Substitutions in a nanobody against a DUF1905 domain-containing protein

The target, a DUF1905 domain-containing protein from Actinomycetota: MWPLRARTGEGSTAVDVTGEIVHWRGPSPFHFVRLPDELAAEVAEVSRDVTYGWGMVPVDAALGATRWTTSLFPKNGGYLLPVKDVVRRTEGVDVGDVVTVSMEIRVRR

The starting binder, a 115-residue nanobody: QLQLVESGGGLVQAGGSMRLSCAASRNFDAYVYGWHRQAPGKQRELVAKILIDDPDYADSVKGRFTISRDNTKNTVYLQMNSLKVEDTAVYYCAAKDLYPTPEYWGQGTQVTVSS

Folding the sequences together gives this model.
Amino acid sequence: MWPLRARTGEGSTAVDVTGEIVHWRGPSPFHFVRLPDELAAEVAEVSRDVTYGWGMVPVDAALGATRWTTSLFPKNGGYLLPVKDVVRRTEGVDVGDVVTVSMEIRVRR
Amino acid sequence: QLQLVESGGGLVQAGGSMRLSCAASRNFDAYVYGWHRQAPGKQRELVAKILIDDPDYADSVKGRFTISRDNTKNTVYLQMNSLKVEDTAVYYCAAKDLYPTPEYWGQGTQVTVSS
């Protein structure tokens, strides 16, 4: 896979994140898709150049016909991609479903 | 919208312990909390952060300071042990929501460590 920085610097380039929607019950309950390890490693490599602070990486995301803006959260050596409640209701997906989310890292500028 | 209020600062002897609290006005998803400090004449520095439930620390405080959060009280804590005179600073609580939101800051609480 090519470096994510080069892809994000060449216009509207998105990558797919396929995974199971999970609900996390920690301090702030969320619904997420965990990035595959290879993609998470690429995000980590570019993180300091694109983070808006705290290791969080801003992204534009799409699932089906629904788009949203959110952040990748670093967790346990990887990243989680939040799937907002309105997205889940609109696209008819829930915990346990395997989905493919298109994401594009927002560059600072 | 989000309001942060620090408490628990004061005077403590070197080698002592102190616990700072930061109360948030609401529960929030995906917020990250952090503690920063600013000593006289120095730049503000990040001391500890907790991203969801994953803490991280500046090297200067690892093993001495512990950040934690209690979502039932919308409160974040900084437990400071083995305090040193160089830990003397105003300590600020901060929080960040999902992009694109601003950072939120408390007013700060003074910690003074005497030898």
């Amino acid at each position: 896979m090519w470096p994510l920085r080069a892809r994000t610097g060449e216009g509207s380039t998105a990558v797919d994140v396929t995974g199971e929607i999970v609900h996390w019950r920690g301090p702030s309950p969320f619904h997420f898709v965990r990035l595959p390890d290879e993609l998470a490693a690429e995000v980590a490599e570019v993180s300091r150049d694109v983070t808006y602070g705290w290791g969080m990486v801003p992204v534009d995301a799409a699932l089906g016909a629904t788009r949203w803006t959110t952040s990748l959260f670093p967790k346990n050596g990887g990243y989680l991609l939040p799937v907002k409640d309105v997205v889940r209701r609109t696209e008819g997906v829930d915990v346990g479903d395997v989905v493919t989310v298109s994401m594009e890292i927002r560059v600072r500028r | 919208q989000l309001q942060l209020v620090e408490s628990g600062g004061g005077l403590v002897q070197a080698g002592g312990s102190m616990r700072l609290s930061c109360a948030a006005s609401r529960n929030f998803d995906a917020y990250v909390y952090g503690w920063h400090r600013q000593a006289p004449g120095k730049q503000r520095e990040l001391v500890a952060k907790i991203l969801i439930d994953d803490p991280d620390y500046a090297d200067s405080v690892k093993g001495r300071f512990t950040i934690s959060r209690d979502n039932t009280k919308n409160t974040v804590y900084l437990q400071m042990n083995s305090l040193k005179v160089e830990d003397t600073a105003v300590y600020y609580c901060a929080a960040k929501d999902l992009y694109p939101t601003p950072e939120y800051w408390g007013q700060g609480t003074q910690v003074t460590v005497s030898s």

The site is rich in aromatic side chains. Target Trp54, on a loop, lies against binder Val32, His36, Leu46, Lys49, Ala94 and Lys96 and hydrogen-bonds to Glu103. The binder's CDR2 covers target Trp24 and Phe73 and forms salt bridges with Lys75, while CDR3 reaches target Tyr52 and strand residues Thr69 and Ser71. Numbering is sequential along each chain, not by an antibody scheme.

Every structure and every effect on binding here is computed rather than measured. Each mutant is made from, and compared with, the best design so far, called the parent sequence.

1. Phe28Tyr, Ala94Phe and Tyr99Val together seem, in the prediction, unfavorable to binding. The mutant cannot be placed reliably, so any explanation is an inference. Valine removes the ring that lies against target Tyr52, Pro58, Thr69 and Arg106, and Phe94 may crowd target Trp54.

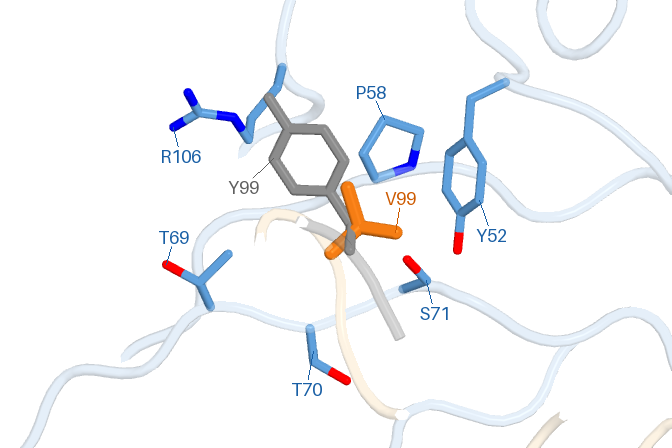
Binder Tyr99Val, old side chain gray and new orange, with target residues including Tyr52, Pro58 and Arg106 in blue. These views use one predicted model apiece and draw its polar contacts as dashes; the description keeps to bonds found in a majority of the models.

2. With Ile52Ala and Ala94Tyr, the binder is predicted to bind less tightly. No dependable pose emerges. Alanine may give up the isoleucine's contacts with target Trp24 and Phe73, or a ring at binder position 94 may again crowd target Trp54.

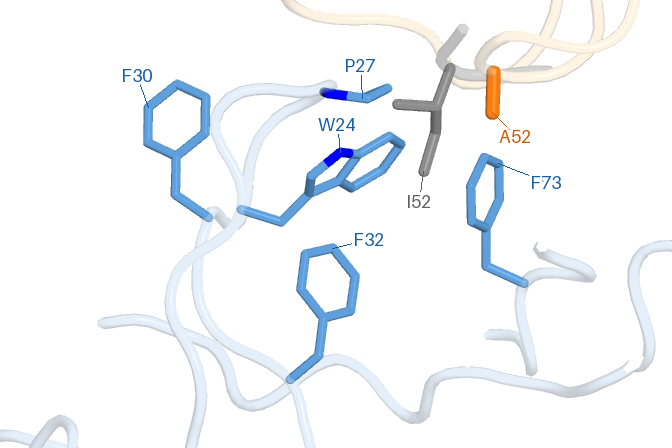
Binder Ile52Ala with target Trp24, Phe30 and Phe73.

3. For Lys49Met, Leu51Phe and Ile52Phe, predicted binding moves neither up nor down appreciably, and the parent sequence stays. The pose shifts: Met49 touches target Trp54 and Phe73, Phe51 meets target Trp24, Phe30 and Phe73, and Phe52 moves to the target loop around Pro27. The added rings apparently rearrange the packing without improving it.

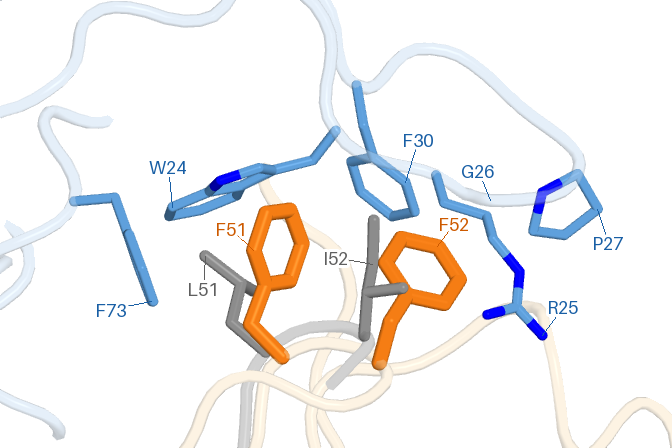
Binder Ile52Phe and Leu51Phe near target Trp24, Pro27 and Phe30, with the old binder laid onto the new pose.

4. Compared with the parent sequence, the binder carrying Leu98Phe and Tyr99Phe shows essentially no change in computed affinity and is not kept. Residue 98 trades target Phe73 for Pro82, and binder Asp54 loses its salt bridge to target Lys75. Phe99 retains the tyrosine's contacts, suggesting that the hydroxyl is dispensable.

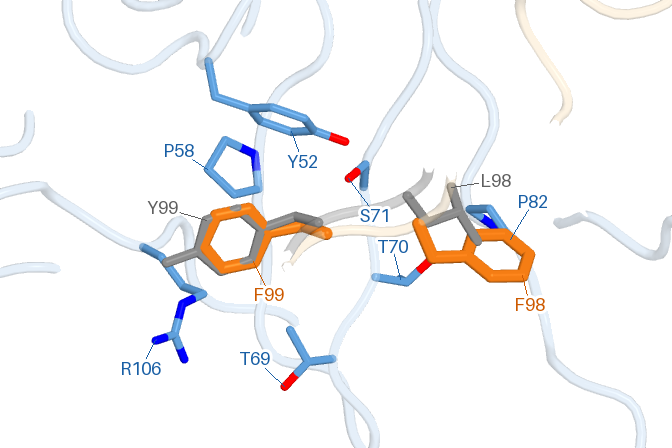
Binder Tyr99Phe and Leu98Phe with target Tyr52, Pro58 and Pro82.

5. Following Asp53Glu, Asp54Tyr and Lys96Ala, predicted affinity decreases. The mutant's placement is uncertain. Tyrosine removes a charge paired with target Lys75, and alanine removes the long chain lying against target Tyr52 and Trp54. Either loss could matter.

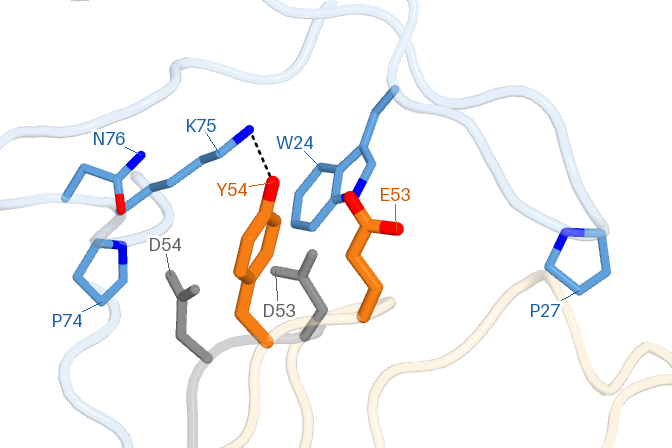
Binder Asp54Tyr and Asp53Glu with target Trp24 and Lys75.

6. Introduce Tyr99Phe and Thr101Asn and you get an improvement in predicted binding, so both enter the parent sequence. Phe99 keeps target Pro58, Arg106 and its backbone hydrogen bond to target Ser71, but leaves target Tyr52. Residue 101 has no persistent contact before or after. The contacts do not explain the gain.

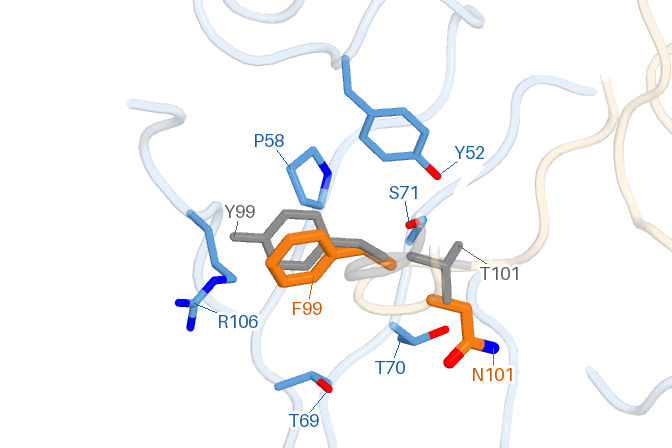
Binder Tyr99Phe and Thr101Asn with target Pro58, Ser71 and Arg106.

7. Ala30Asp, Lys96Phe and Pro100Thr appear favorable to modelled binding, and all are carried forward. Like the lysine, Phe96 touches target Tyr52 and Trp54, but it adds Met56 and Ser71; a ring plausibly suits this largely nonpolar patch better than a charge. Asp30 gains a hydrogen bond to target Ser28, and the Leu98 backbone pairs with that of target Ser71. Thr100 makes no lasting contact. The credit cannot be divided.

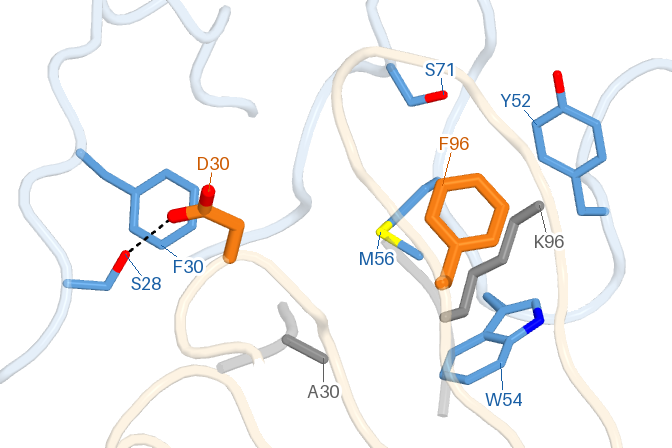
Binder Lys96Phe and Ala30Asp with target Ser28, Tyr52, Trp54 and Met56.

8. With Ile52Gly and Pro102Asp, the binder is predicted to bind much more tightly, and both are kept. Neither new residue holds a contact, although the isoleucine lay against target Trp24 and the loop through Phe30. Instead, Leu51 gains a backbone hydrogen bond to target Trp24 and touches target Phe32, while Asp56 forms a salt bridge with target Lys75. Glycine may let CDR2 settle differently, though Asp102 could also contribute.

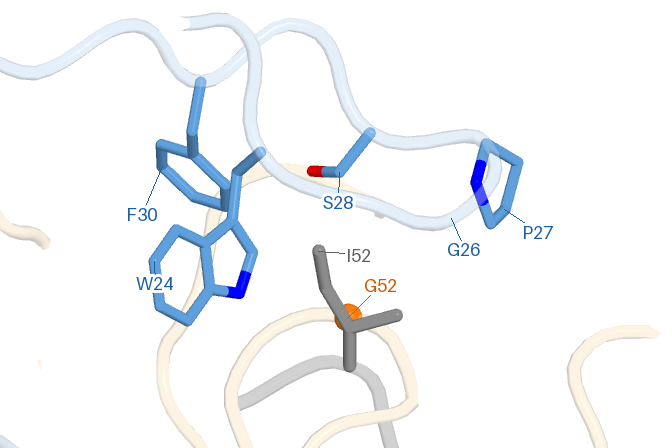
Binder Ile52Gly with target Trp24, Pro27 and Phe30.

9. For Tyr33Lys and Leu98Val, the predicted direction of binding is downward. Residue 33 only grazes target Trp54 in either form. Val98 keeps the backbone hydrogen bonds and the contact with target Pro82 but falls short of target Phe30 and Met56, a plausible cost. Binder Asn101 also loses a hydrogen bond it has by now acquired to target Thr70.

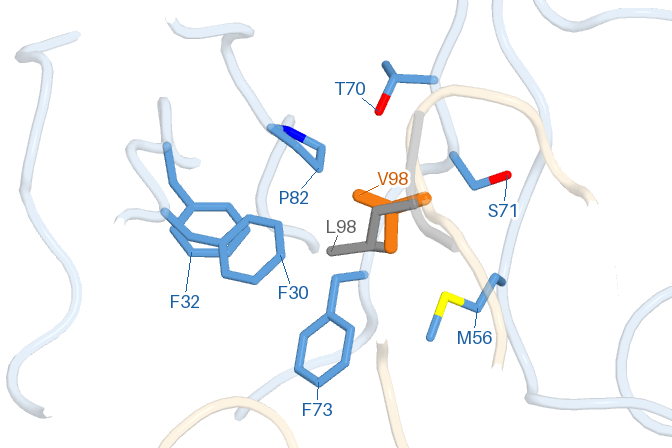
Binder Leu98Val with target Phe30, Met56 and Pro82.

10. Against the parent sequence, the binder carrying Phe28Ile, Asp29Thr and Asp54Asn shows about the same computed affinity and is set aside. Asn54 stays against target Trp24 but loses the salt bridge to target Lys75. Hydrogen bonding to target Ser28 passes from binder residue 29 to Asp30, perhaps in compensation. Binder residue 28 has no stable contact either way.

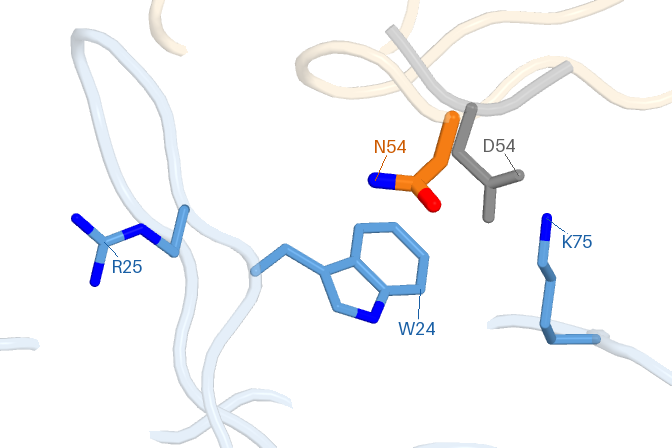
Binder Asp54Asn with target Trp24, Arg25 and Lys75.

11. Following Asp29Thr, Asp54Asn and Asp97Gly, predicted affinity increases, and this becomes the parent sequence. Asn54 and the Pro55 backbone now hydrogen-bond to target Lys75, while Leu98 loses target Met56 and its backbone pairing with target Ser71. Comparison with mutant 10 points to Gly97, although residue 28 differs too. Residue 97 has no regular target partner in either form, so any effect is presumably through loop conformation.

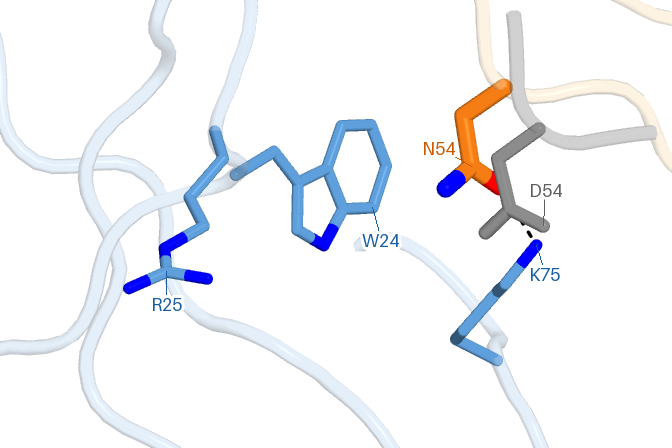
Binder Asp54Asn beside target Trp24, Arg25 and Lys75.

12. Introduce Thr29Arg, Gly34Glu and Gly52Pro and you get a steep decline in predicted binding. There is no trustworthy pose to inspect. Binder Thr29 and Gly52 only brush target Phe30, as Gly34 does target Trp54. Glutamate may force a charge against that tryptophan, and proline may restrict the CDR2 backbone.

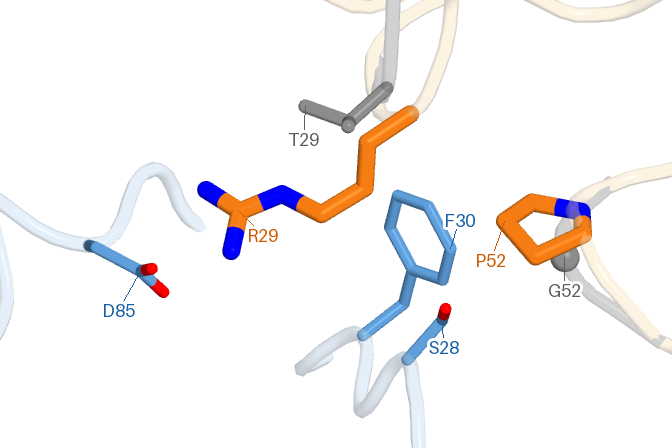
Binder Thr29Arg and Gly52Pro near target Ser28, Phe30 and Asp85, with the mutant laid onto the earlier design's pose.

13. Leu51Trp and Gly52Leu seem strongly unfavorable to computed binding. Trp51 meets the same target residues as leucine, Trp24, Phe30 and Phe73, and Leu52 reaches target Trp24. However, binder Pro55 and Asp56 lose their bonds to target Lys75, and Glu103 leaves target Tyr52. The extra bulk may unseat CDR2, outweighing new contacts elsewhere.

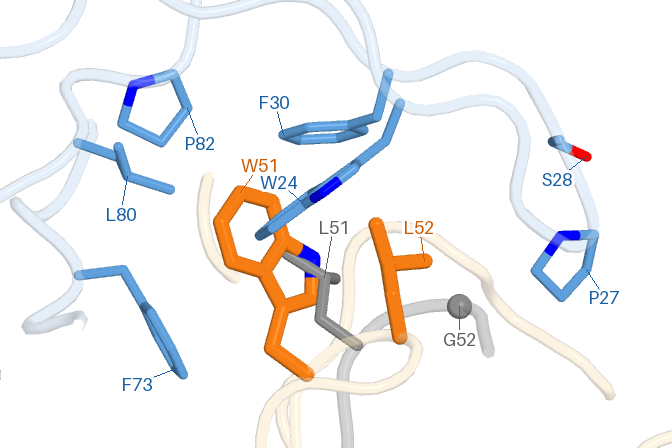
Binder Leu51Trp and Gly52Leu with target Trp24, Phe30 and Phe73.

14. With Lys49Val and Asn101Trp, the binder is expected to bind less tightly. Val49 still touches target Trp54 and Phe73. Trp101 keeps the hydrogen bonds to target Thr70 and Ser71, leaving target Tyr52 to spread over Pro58, Val59, Thr69, Thr70 and Arg106. That broader contact may not repay the losses, which include binder Val32 against target Phe73 and the salt bridge from Asp56 to target Lys75.

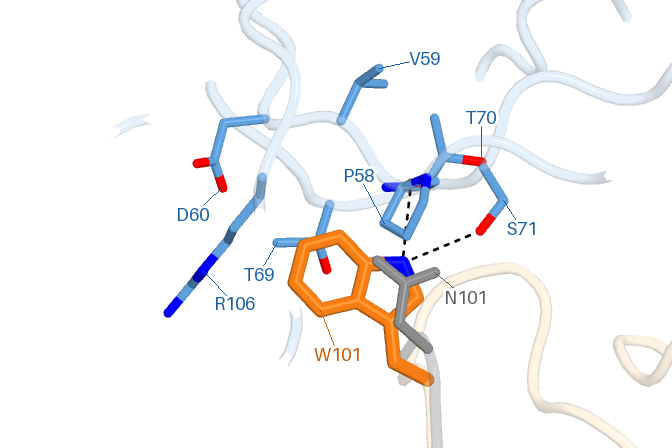
Binder Asn101Trp with target Pro58, Val59, Thr70 and Arg106.

15. For Asp30Phe and Asp56Lys, predicted binding heads sharply downward. The complex cannot be modelled with confidence. Binder Asp30 only skims target Phe30, whereas Asp56 pairs with target Lys75, so repulsion between lysines is a likely cause, though it is not tested alone.

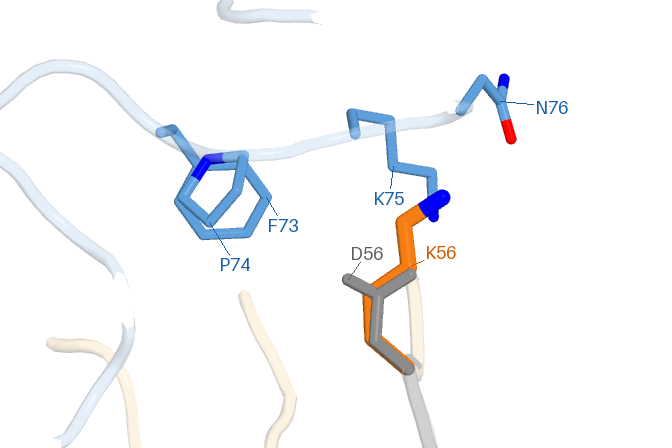
Binder Asp56Lys near target Phe73 and Lys75, with the mutant laid onto the earlier design's pose.

16. Relative to the parent sequence, the binder carrying Phe96Ser and Leu98Ile shows a loss of predicted affinity. Ser96 retains target Trp54 but gives up Tyr52, Met56 and Ser71. Ile98 preserves the leucine's contacts and adds backbone pairing with target Ser71, which makes the missing ring the likelier cause.

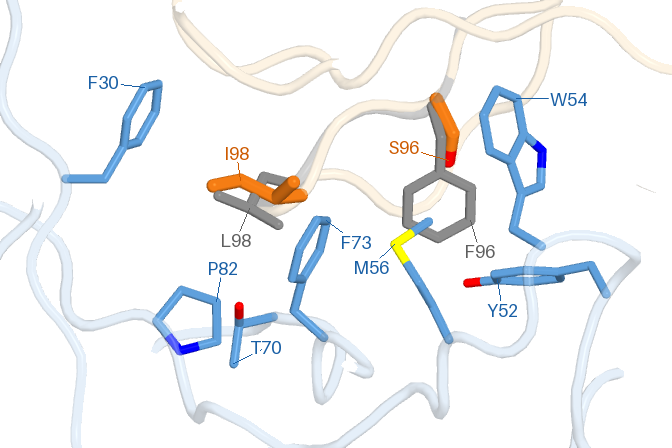
Binder Leu98Ile and Phe96Ser with target Phe30, Tyr52, Trp54 and Pro82.

17. Following Asp30Arg and Leu98Asp, computed affinity decreases greatly. Arg30 gains hydrogen bonds to the target backbone at Ser28 and Pro29, but Asp98 lets go of target Phe30, Pro82 and Thr70. Binder Pro55 and Asp56 also lose their bonds to target Lys75. A carboxylate is probably ill suited to the nonpolar surface that leucine covers.

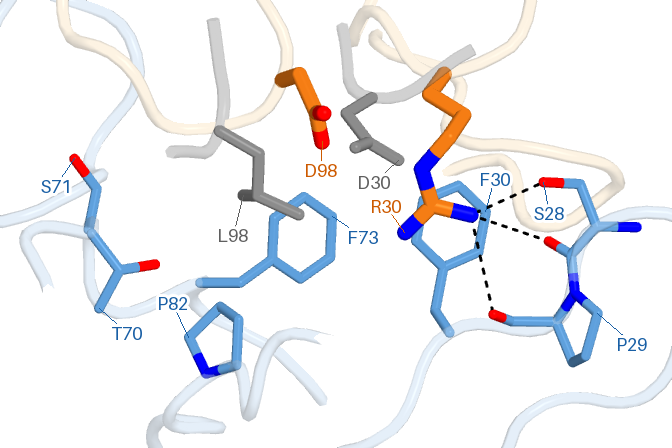
Binder Leu98Asp and Asp30Arg with target Ser28, Phe30 and Pro82.

18. Introduce Lys49Leu and Phe99Val and you get a large decline in predicted binding. Leu49 keeps target Trp54 and Phe73. Phe99 by now rests against target Trp68, Thr70, Pro82, Val83 and Lys84, of which valine retains only Lys84, adding a backbone hydrogen bond to target Thr69. Binder Glu103 also loses its hydrogen bond to target Trp54. The lost ring probably matters, though the lysine may too.

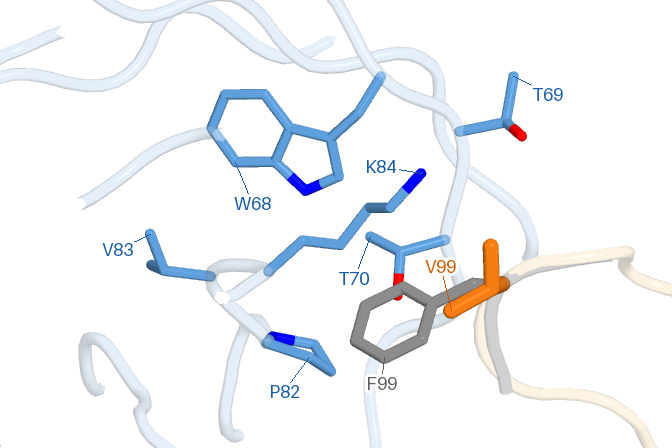
Binder Phe99Val with target Trp68, Pro82 and Lys84.

The best design overall is mutant 11: QLQLVESGGGLVQAGGSMRLSCAASRNFTDYVYGWHRQAPGKQRELVAKILGDNPDYADSVKGRFTISRDNTKNTVYLQMNSLKVEDTAVYYCAAFGLFTNDEYWGQGTQVTVSS

It carries Asp29Thr, Ala30Asp, Ile52Gly, Asp54Asn, Lys96Phe, Asp97Gly, Tyr99Phe, Pro100Thr, Thr101Asn and Pro102Asp. Its interface is confidently modelled, and it is predicted to bind far better than the starting nanobody.

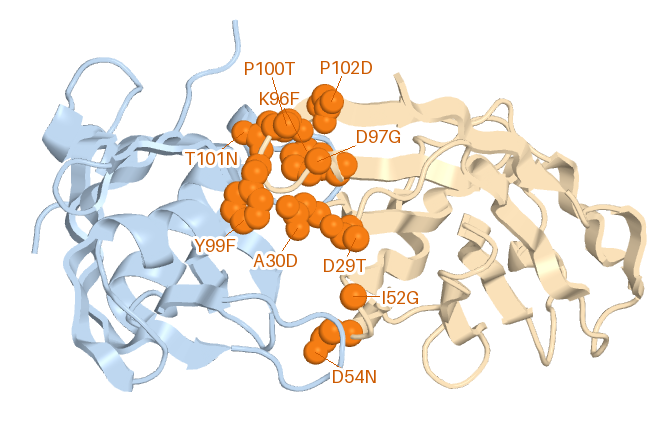
The final complex, target pale blue and binder pale orange, with side chains that differ from the start as orange spheres.

The predictions favor a hydrophobic CDR3, with the caution that every substitution was tested in company. They prefer an aromatic ring at binder position 96 against target Tyr52, Trp54 and Met56, a leucine-sized nonpolar side chain at 98 against target Phe30 and Pro82, and phenylalanine at 99 near target Trp68. Alongside these, binder Asn101 hydrogen-bonds to target Thr70 and Ser71. Target Trp54 remains surrounded by binder Val32, His36, Leu46, Lys49, Ala94 and Glu103.

In CDR2, the predictions favor Leu51 against target Trp24, Phe30 and Phe73, glycine beside it at 52, and polar partners for target Lys75, especially an acidic residue at 56. Mutants with rings at binder position 94, glutamate at 34, lysine at 56, aspartate at 98 or small side chains at 96 or 99 all fare worse in the models. So does added bulk that comes at the expense of the salt bridge from binder Asp56 to target Lys75.